Q: The target is a response regulator transcription factor from Chloroflexota, possibly a single domain of it.

Target: MPATILIVEDHDVVRKSLREWLGAVFPSFDLVEAATGEEAVTLARERPLRAVVMDIGLPQMSGIEATRRIKQAAPATEVVILTIHEGAAYRADATAAGASAYVPKRKMRALLVPTLTALLRTQEESCAAA

Starting antibody Fv: VH: EVQLVESGGGLIQPGGSLRLSCVVSGFIVELDSMSWIRQAPGKGLEWVSVIYMDGQIYYADSVKGRFTISRDSSQNTLYLQMNSLRAEDTAVYYCARDDDGFNAWGQGTLVTVSS VL: DIQMTQSPSPLSASVGDRVTITCQASQDIGLDVNWYQQKPGKAPKLLIHDTNKLQAGVPSRFSGSGSGTDFTFTISSLQPEDIATYYCQQYDGDSWTFGGGTKVEIK

Folding the sequences together gives this model.
């Protein structure tokens, strides 16, 4: 079964565009979407997720809290925060919640694919069957 | 190939309104964070407003409640509606794309608020 | 708002001089500083992002350094085409603030 990347973003246009872009770059992965933090946590408990691209500014449950819960339930899941927020406090909160990386949306073109590639390659290398 | 072209500046009396346009090409306006930045004659740069790709909007305190940023995907255009204009709003207004910094700017459009 | 205090302003130097411009933030902003060049009658141009990362096509004589509250922009050997006003800009948090600018002139 292909490994799964979950994209968590409440804005439909951004979420669809991320799925299309990442699907083209990572064609061997199954791309799944969630619009809320609650949905993301449920998916992480129901199925193995290799990585999650997580927005902070979600309705109700923040992406920071969703990250915390996902890392508690599935510590091996890599969580990359993708957000408009760039302050040091947000970065510190993301790190404390267990995020694997922090990518500001304004730097998405430069950083998101290299960040995911590095995280996904480490898992592929340890899994010799890749 | 990335181009931004502002228009809509002009001379207006205090209390008046203007709408600035920024037509973009080489990228889709809704898939980037877009800002308005102004520069009063002989002065420095002042950030005015941003609209993020997800639609979130922020304003500088000096314009909050008077200015409205928006965009129209069908025309690939960014707008700044300026109401209740004051003399201190006199400036060249630039639109800029934020992609790891303001790496693309228009030529600017001059707004003069004078009685 | 985070205030950015930029110095010197103005600055006069000779061709070939090492030029240093500093920017001080009113609070710790990590590495969240960009530097812009603006020539008369033109829009600003991004030279350096994230304190020390040069934009493509920017000559290597331009550099940046610093962290926290103190940031430095350097032209290692001033050229005639470097006559411009230079701005620092912070992007920590939900708003952005520019320094007051440093006009660089040739003696």
């Amino acid at each position: 079964m292909p490994a799964t990347i979950l994209i968590v973003e409440d804005h439909d246009v951004v979420r669809k565009s991320l799925r299309e872009w990442l699907g083209a770059v990572f064609p061997s992965f199954d791309l799944v979407e969630a619009a809320t933090g609650e949905e993301a946590v449920t998916l992480a408990r129901e199925r193995p997720l290799r990585a999650v691209v997580m927005d902070i500014g979600l309705p109700q449950m923040s992406g920071i809290e969703a990250t915390r819960r996902i890392k508690q339930a599935a510590p091996a899941t890599e969580v990359v925060i993708l957000t408009i927020h760039e302050g040091a406090a947000y970065r510190a909160d993301a790190t404390a919640a267990g995020a694997s990386a922090y990518v500001p949306k304004r730097k998405m073109r430069a950083l998101l694919v290299p960040t995911l590639t590095a995280l996904l390659r480490t898992q592929e290398e340890s899994c010799a069957a890749a | 190939e990335v181009q931004l072209v502002e228009s809509g500046g002009g001379l207006i009396q205090p209390g008046g309104s203007l709408r600035l346009s920024c037509v973009v090409s080489g990228f889709i306006v809704e898939l980037d964070s877009m800002s308005w930045i102004r520069q009063a004659p002989g002065k420095g740069l002042e950030w005015v407003s941003v609209i993020y790709m997800d639609g979130q909007i922020y304003y500088a305190d000096s314009v909050k409640g008077r200015f409205t940023i928006s965009r129209d995907s069908s025309q690939n255009t960014l707008y700044l509606q300026m109401n209740s204009l004051r003399a201190e709003d006199t400036a060249v207004y630039y639109c800029a794309r934020d992609d790891d910094g303001f790496n693309a700017w228009g030529q600017g459009t001059l707004v003069t608020v004078s009685s | 708002d985070i205030q950015m205090t930029q110095s010197p302003s103005p600055l006069s130097a000779s061709v070939g001089d090492r030029v240093t411009i500093t920017c001080q933030a009113s609070q710790d902003i990590g590495l969240d500083v960009n530097w812009y060049q603006q020539k008369p009658g033109k829009a600003p141009k991004l030279l350096i992002h994230d304190t020390n990362k040069l934009q493509a096509g920017v000559p290597s004589r331009f550099s940046g350094s610093g962290s926290g509250t103190d940031f430095t922009f350097t032209i290692s050997s001033l050229q005639p085409e470097d006559i411009a006003t230079y701005y620092c800009q912070q992007y920590d948090g939900d708003s952005w603030t520019f320094g007051g600018g440093t006009k660089v002139e040739i003696k």

A: All structures and binding outcomes here are computed predictions, not measurements.

Q: With the heavy (H:) and light (L:) chains each numbered sequentially and target residues unprefixed, what's the first round's verdict on H:p.Asp32Ile with H:p.Asp99Tyr?

A: Unfavorable: predicted binding is weaker. Acids in CDR-H1 and CDR-H3 become hydrophobic, but neither design docks reliably, so contacts offer no explanation. The starting design remains the parent.

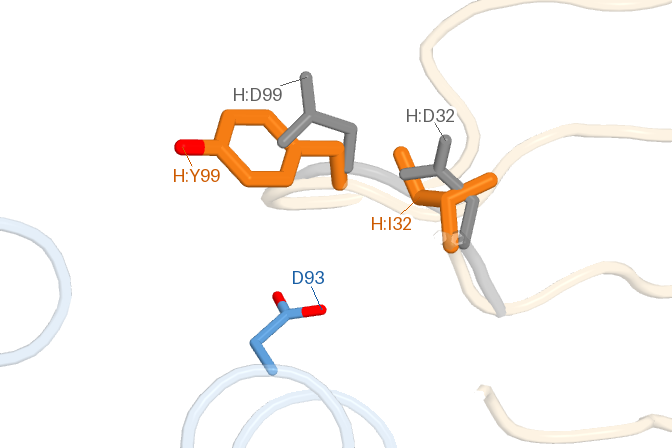
H:p.Asp32Ile and H:p.Asp99Tyr with target Asp93, the old binder laid onto the new pose; old side chains are gray, new ones orange and target residues blue. Each close-up shows one of several predicted models, with close polar atoms joined by dashes; only those that persist from model to model count as bonds in the text.

Q: Would L:p.Asp94Ser hurt the binder's grip?

A: No, it is predicted to improve it, and this becomes the parent. The model now finds a credible pose, yet the CDR-L3 serine makes no lasting target contact, so any benefit of shedding the charge seems indirect.

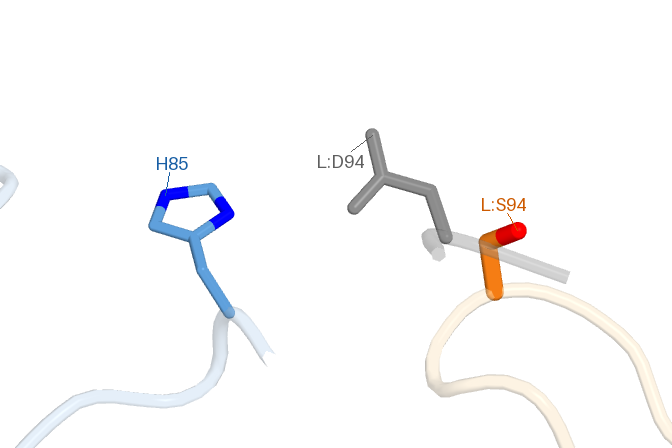
L:p.Asp94Ser with target His85.

Q: Do H:p.Met53Phe and H:p.Asp99Glu improve recognition?

A: No, predicted recognition worsens sharply and the pose becomes uncertain. In the parent, H:Met53 in CDR-H2 nestles against Val14, Lys105 and Met108, while H:Asp99 forms a salt bridge with Arg109. A rigid ring or a longer acid might fit poorly, but their effects cannot be separated.

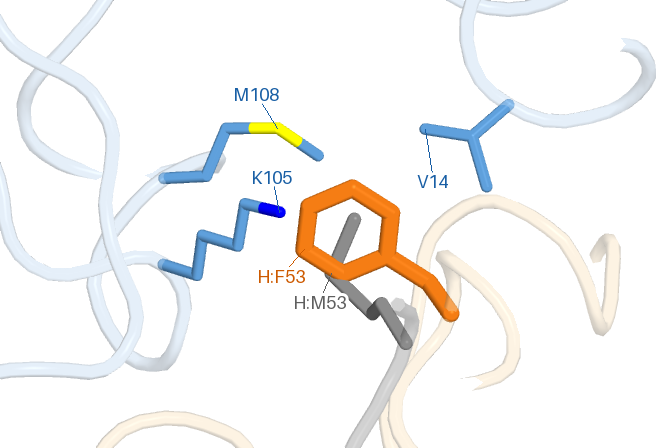
H:p.Met53Phe with target Val14, Lys105 and Met108.

Q: Summarise the consequence of H:p.Tyr52His.

A: Essentially unaltered binding is predicted, and the parent stays. Histidine rests against Ile84 as the CDR-H2 tyrosine does, suggesting that either flat ring serves.

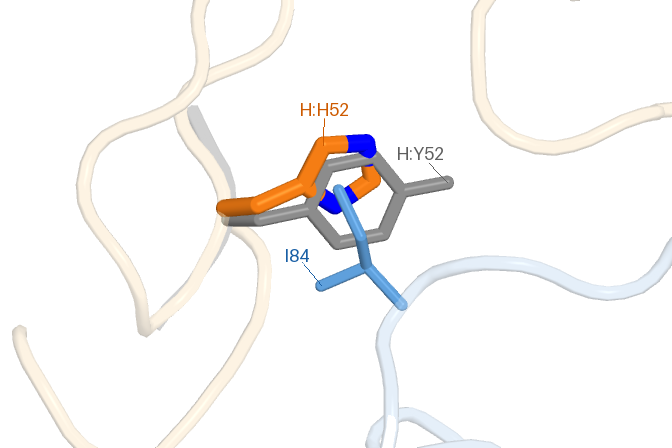
H:p.Tyr52His with target Ile84.

Q: Would H:p.Asp98Ser compromise the hold?

A: Yes, severely, in the prediction. H:Asp98 in CDR-H3 lies against Arg106, and with serine no dependable pose emerges. An acid probably suits this positive neighbor better than a short, neutral side chain.

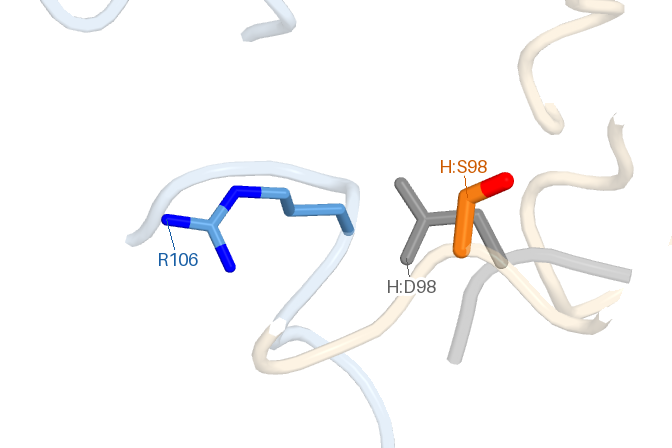
H:p.Asp98Ser with target Arg106.

Q: What's the verdict on H:p.Asp98Trp with H:p.Gly101Tyr?

A: Unfavorable: much weaker predicted binding, with no settled pose. The parent's aspartate meets Arg106, and its glycine just grazes that residue. Two large rings may crowd the site, though neither can be blamed individually.

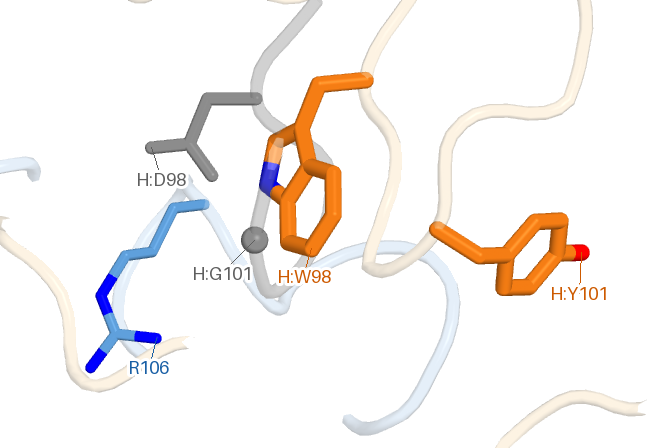
H:p.Asp98Trp and H:p.Gly101Tyr with target Arg106.

Q: Would L:p.Asp50Trp hurt the grip?

A: Yes, it is expected to weaken it greatly. The CDR-L2 aspartate forms a salt bridge with Lys107, which bulky, neutral tryptophan cannot replace. That may be why the variant fails to dock convincingly.

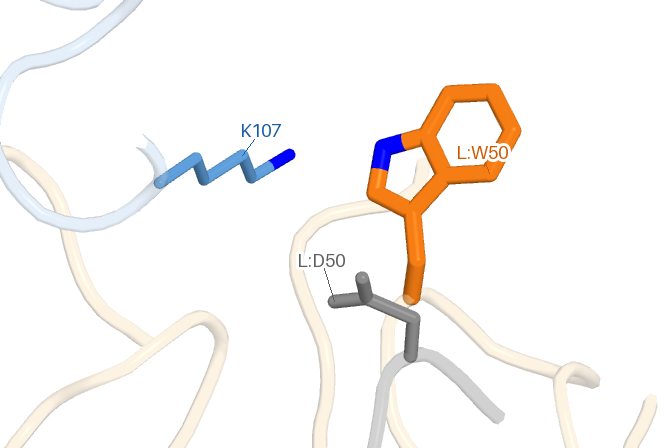
L:p.Asp50Trp with target Lys107.

Q: Does H:p.Asp98Glu improve recognition?

A: No, modelled recognition is far worse, without a reliable pose. Glutamate keeps the charge but adds a carbon, so the fit against Arg106 appears to depend on length too.

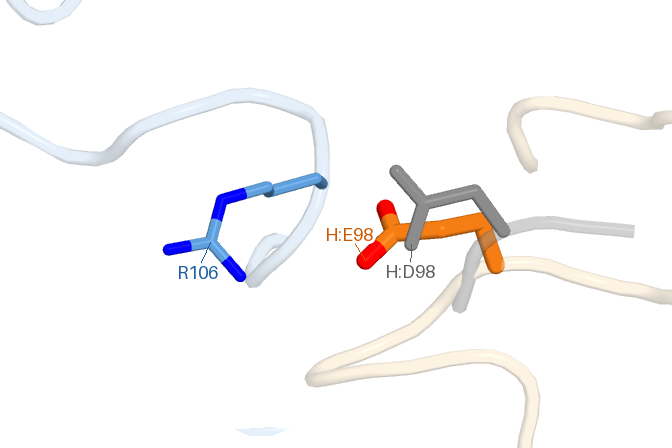
H:p.Asp98Glu with target Arg106.

Q: Summarise the consequence of H:p.Tyr52Arg.

A: Greatly reduced predicted binding, and an unresolved pose. Flexible, charged arginine is plausibly a poorer partner for hydrophobic Ile84 than the tyrosine or histidine ring.

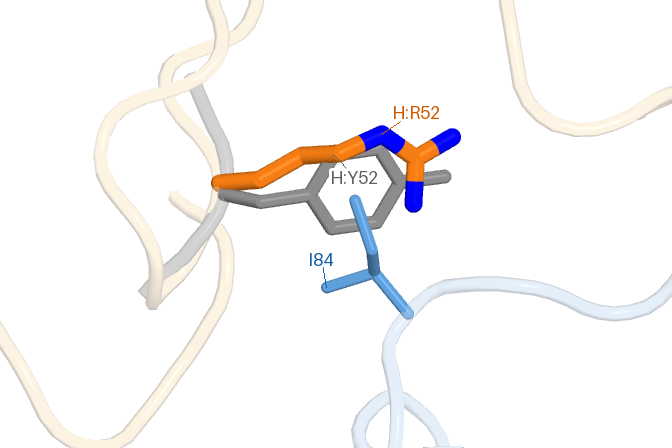
H:p.Tyr52Arg with target Ile84.

Q: Would H:p.Glu30Gln compromise the hold?

A: Yes, the predicted hold is far weaker and the docking doubtful. H:Glu30 in CDR-H1 leans on Val13, which similarly sized glutamine could also do. Charge or hydrogen bonding may matter, but that contact doesn't explain the loss.

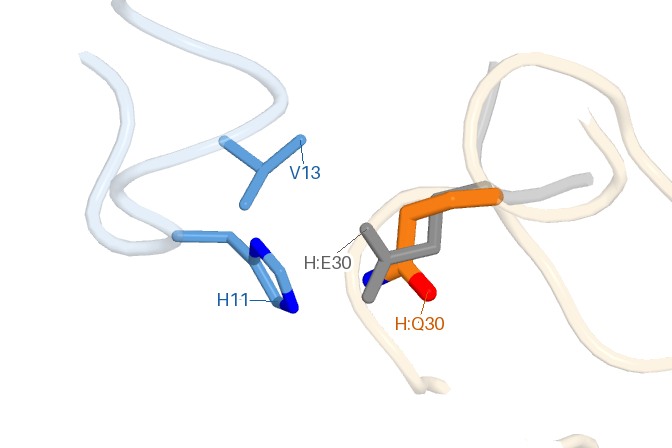
H:p.Glu30Gln with target His11 and Val13.

Q: What's the verdict on H:p.Asp54Ser?

A: Unfavorable: computed binding drops steeply, leaving no trustworthy pose. This CDR-H2 aspartate touches Ile84 and sits near the like-charged Asp55. Serine would remove that repulsion, so the acid presumably contributes something these contacts miss.

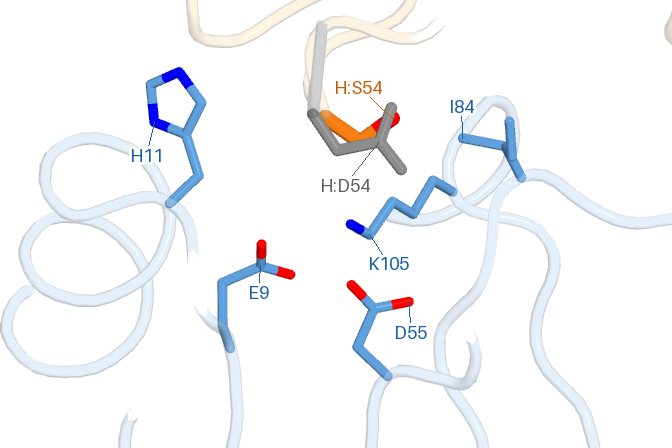
H:p.Asp54Ser with target Glu9, His11, Asp55, Ile84 and Lys105, the variant laid onto the earlier design's pose.

Q: Would H:p.Tyr52Leu with H:p.Tyr58Trp hurt the grip?

A: Yes, the predicted grip weakens greatly and the pose is unclear. In the parent, H:Tyr52 contacts Ile84, while H:Tyr58, also in CDR-H2, has no consistent partner. A ring preference at H:52 would fit, but the tryptophan could equally be responsible.

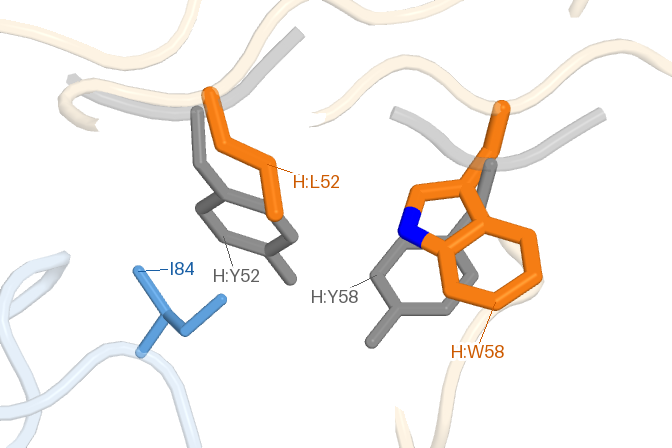
H:p.Tyr52Leu and H:p.Tyr58Trp with target Ile84.

Q: Does H:p.Ser33Ile improve recognition?

A: Yes, predicted recognition improves, making this the parent. The CDR-H1 serine only brushes Arg106, whereas isoleucine presses against both Lys105 and Arg106, probably using their nonpolar stems. That apparently outweighs a lost hydrogen bond from H:Arg71 to His11.

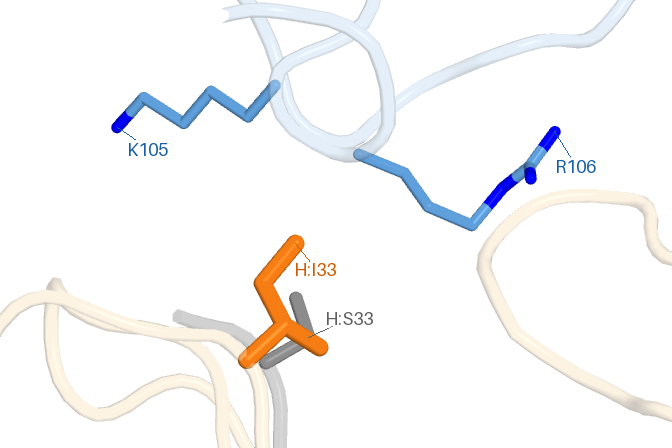
H:p.Ser33Ile with target Lys105 and Arg106.

Q: Summarise the consequence of H:p.Asp100Asn with L:p.Ile29Asp.

A: Enhanced predicted binding, and both mutations carry forward. In CDR-H3, asparagine keeps the backbone-to-backbone hydrogen bond with Arg106 and the packing against Lys107, but gives up the salt bridge to that lysine. L:29 in CDR-L1 has no stable target contact either way, and H:Glu30 loses its hydrogen bond and packing with His11. These changes neither explain the gain nor show which mutation produces it.

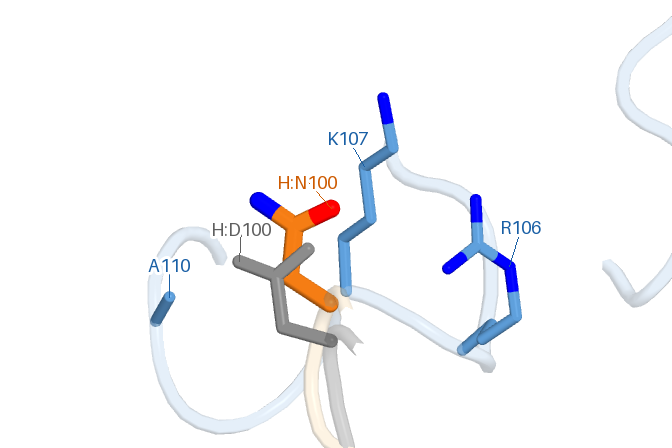
H:p.Asp100Asn with target Arg106, Lys107 and Ala110.

Q: Would H:p.Asp98Asn compromise the hold?

A: Yes, heavily, according to the model, which finds no secure pose. In this parent, H:Asp98 both lies against Arg106 and forms a salt bridge with it. Asparagine keeps the size without the charge and glutamate does the reverse, so both properties seem necessary.

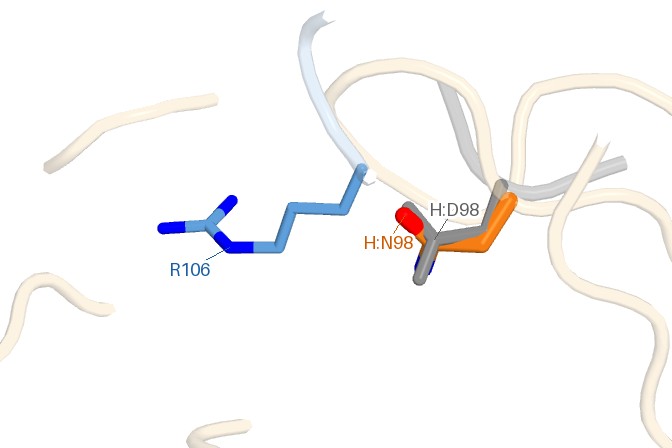
H:p.Asp98Asn with target Arg106.

Q: What's the verdict on H:p.Asp99Phe?

A: Unfavorable: far weaker predicted binding, with uncertain docking. H:Asp99 rests against Arg109, where a short acid probably fits better than a hydrophobic ring. The earlier tyrosine and glutamate variants agree, though each carries a second mutation.

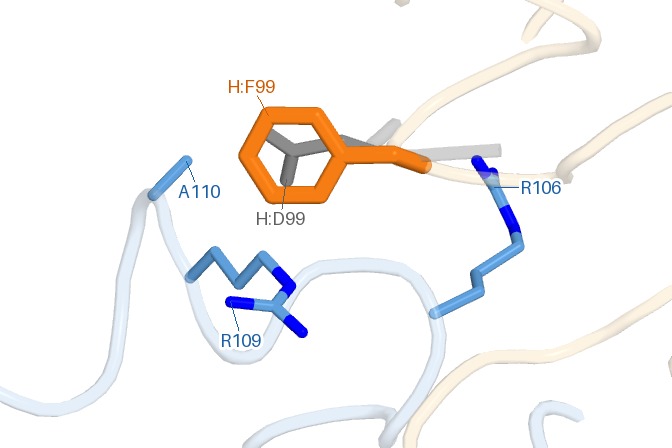
H:p.Asp99Phe with target Arg106, Arg109 and Ala110.

Q: Would L:p.Tyr91Ile hurt the grip?

A: No, it is predicted to improve it, and the mutation is kept. The CDR-L3 tyrosine touches Glu86 and Arg106, while isoleucine retains only Arg106. Elsewhere, H:Tyr58 now meets Ile84, L:Leu31 meets Glu86, and L:Asp32 forms a salt bridge with Lys107. The smaller side chain may let neighboring loops settle closer.

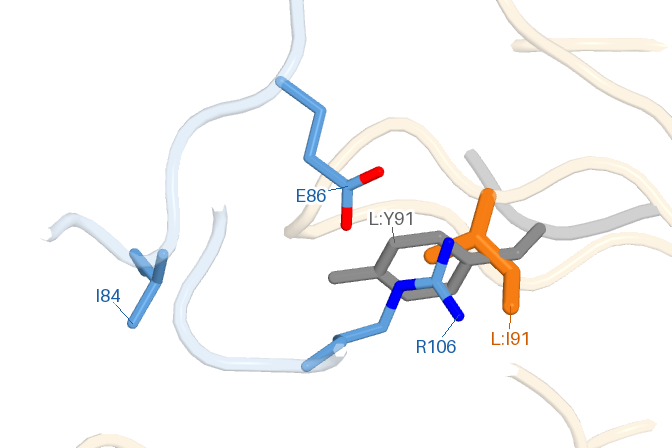
L:p.Tyr91Ile with target Ile84, Glu86 and Arg106.

Q: Which design is best overall?

A: That last variant, combining H:p.Ser33Ile, H:p.Asp100Asn, L:p.Ile29Asp, L:p.Tyr91Ile and L:p.Asp94Ser. It is predicted to bind far better than the starting design, with a confidently modelled interface.

Final design: VH: EVQLVESGGGLIQPGGSLRLSCVVSGFIVELDIMSWIRQAPGKGLEWVSVIYMDGQIYYADSVKGRFTISRDSSQNTLYLQMNSLRAEDTAVYYCARDDNGFNAWGQGTLVTVSS VL: DIQMTQSPSPLSASVGDRVTITCQASQDDGLDVNWYQQKPGKAPKLLIHDTNKLQAGVPSRFSGSGSGTDFTFTISSLQPEDIATYYCQQIDGSSWTFGGGTKVEIK

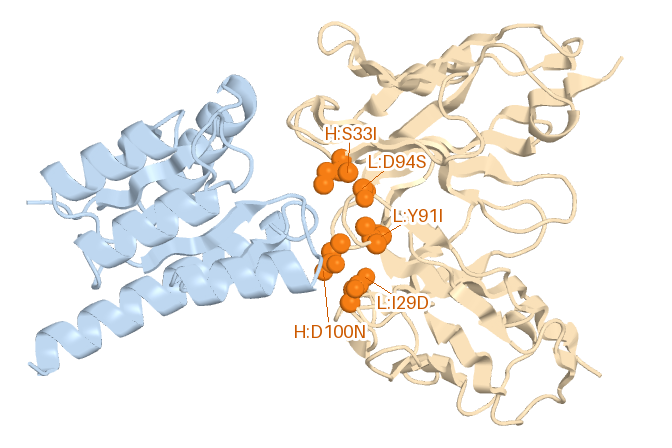
The whole final complex, with the target pale blue, the binder pale orange and side chains that differ from the start as orange spheres.

Q: What does this target want from a binder?

A: The predictions favor acids around its basic stretch: H:Asp54 at Lys105, H:Asp98 at Arg106, L:Asp32 and L:Asp50 at Lys107, and H:Asp32 and H:Asp99 at Arg109. Arg106 is the hub, with H:Ile33, L:Ile91 and L:Trp96 supplying hydrophobic packing and H:Asn100 bonding to its backbone. L:Asp92 makes a similar backbone bond with Glu86.

They also favor a ring, tyrosine or histidine, at H:52 against Ile84, alongside H:Gln56 and H:Tyr58, and retaining H:Met53 against Val14 and H:Glu30 against Val13.

They disfavor lengthening or neutralising H:Asp98, large rings at H:99 or L:50, arginine at H:52, and removing the charge at H:30 or H:54. Not every acid is needed, however: the best predicted design has neutral residues at L:94 and H:100.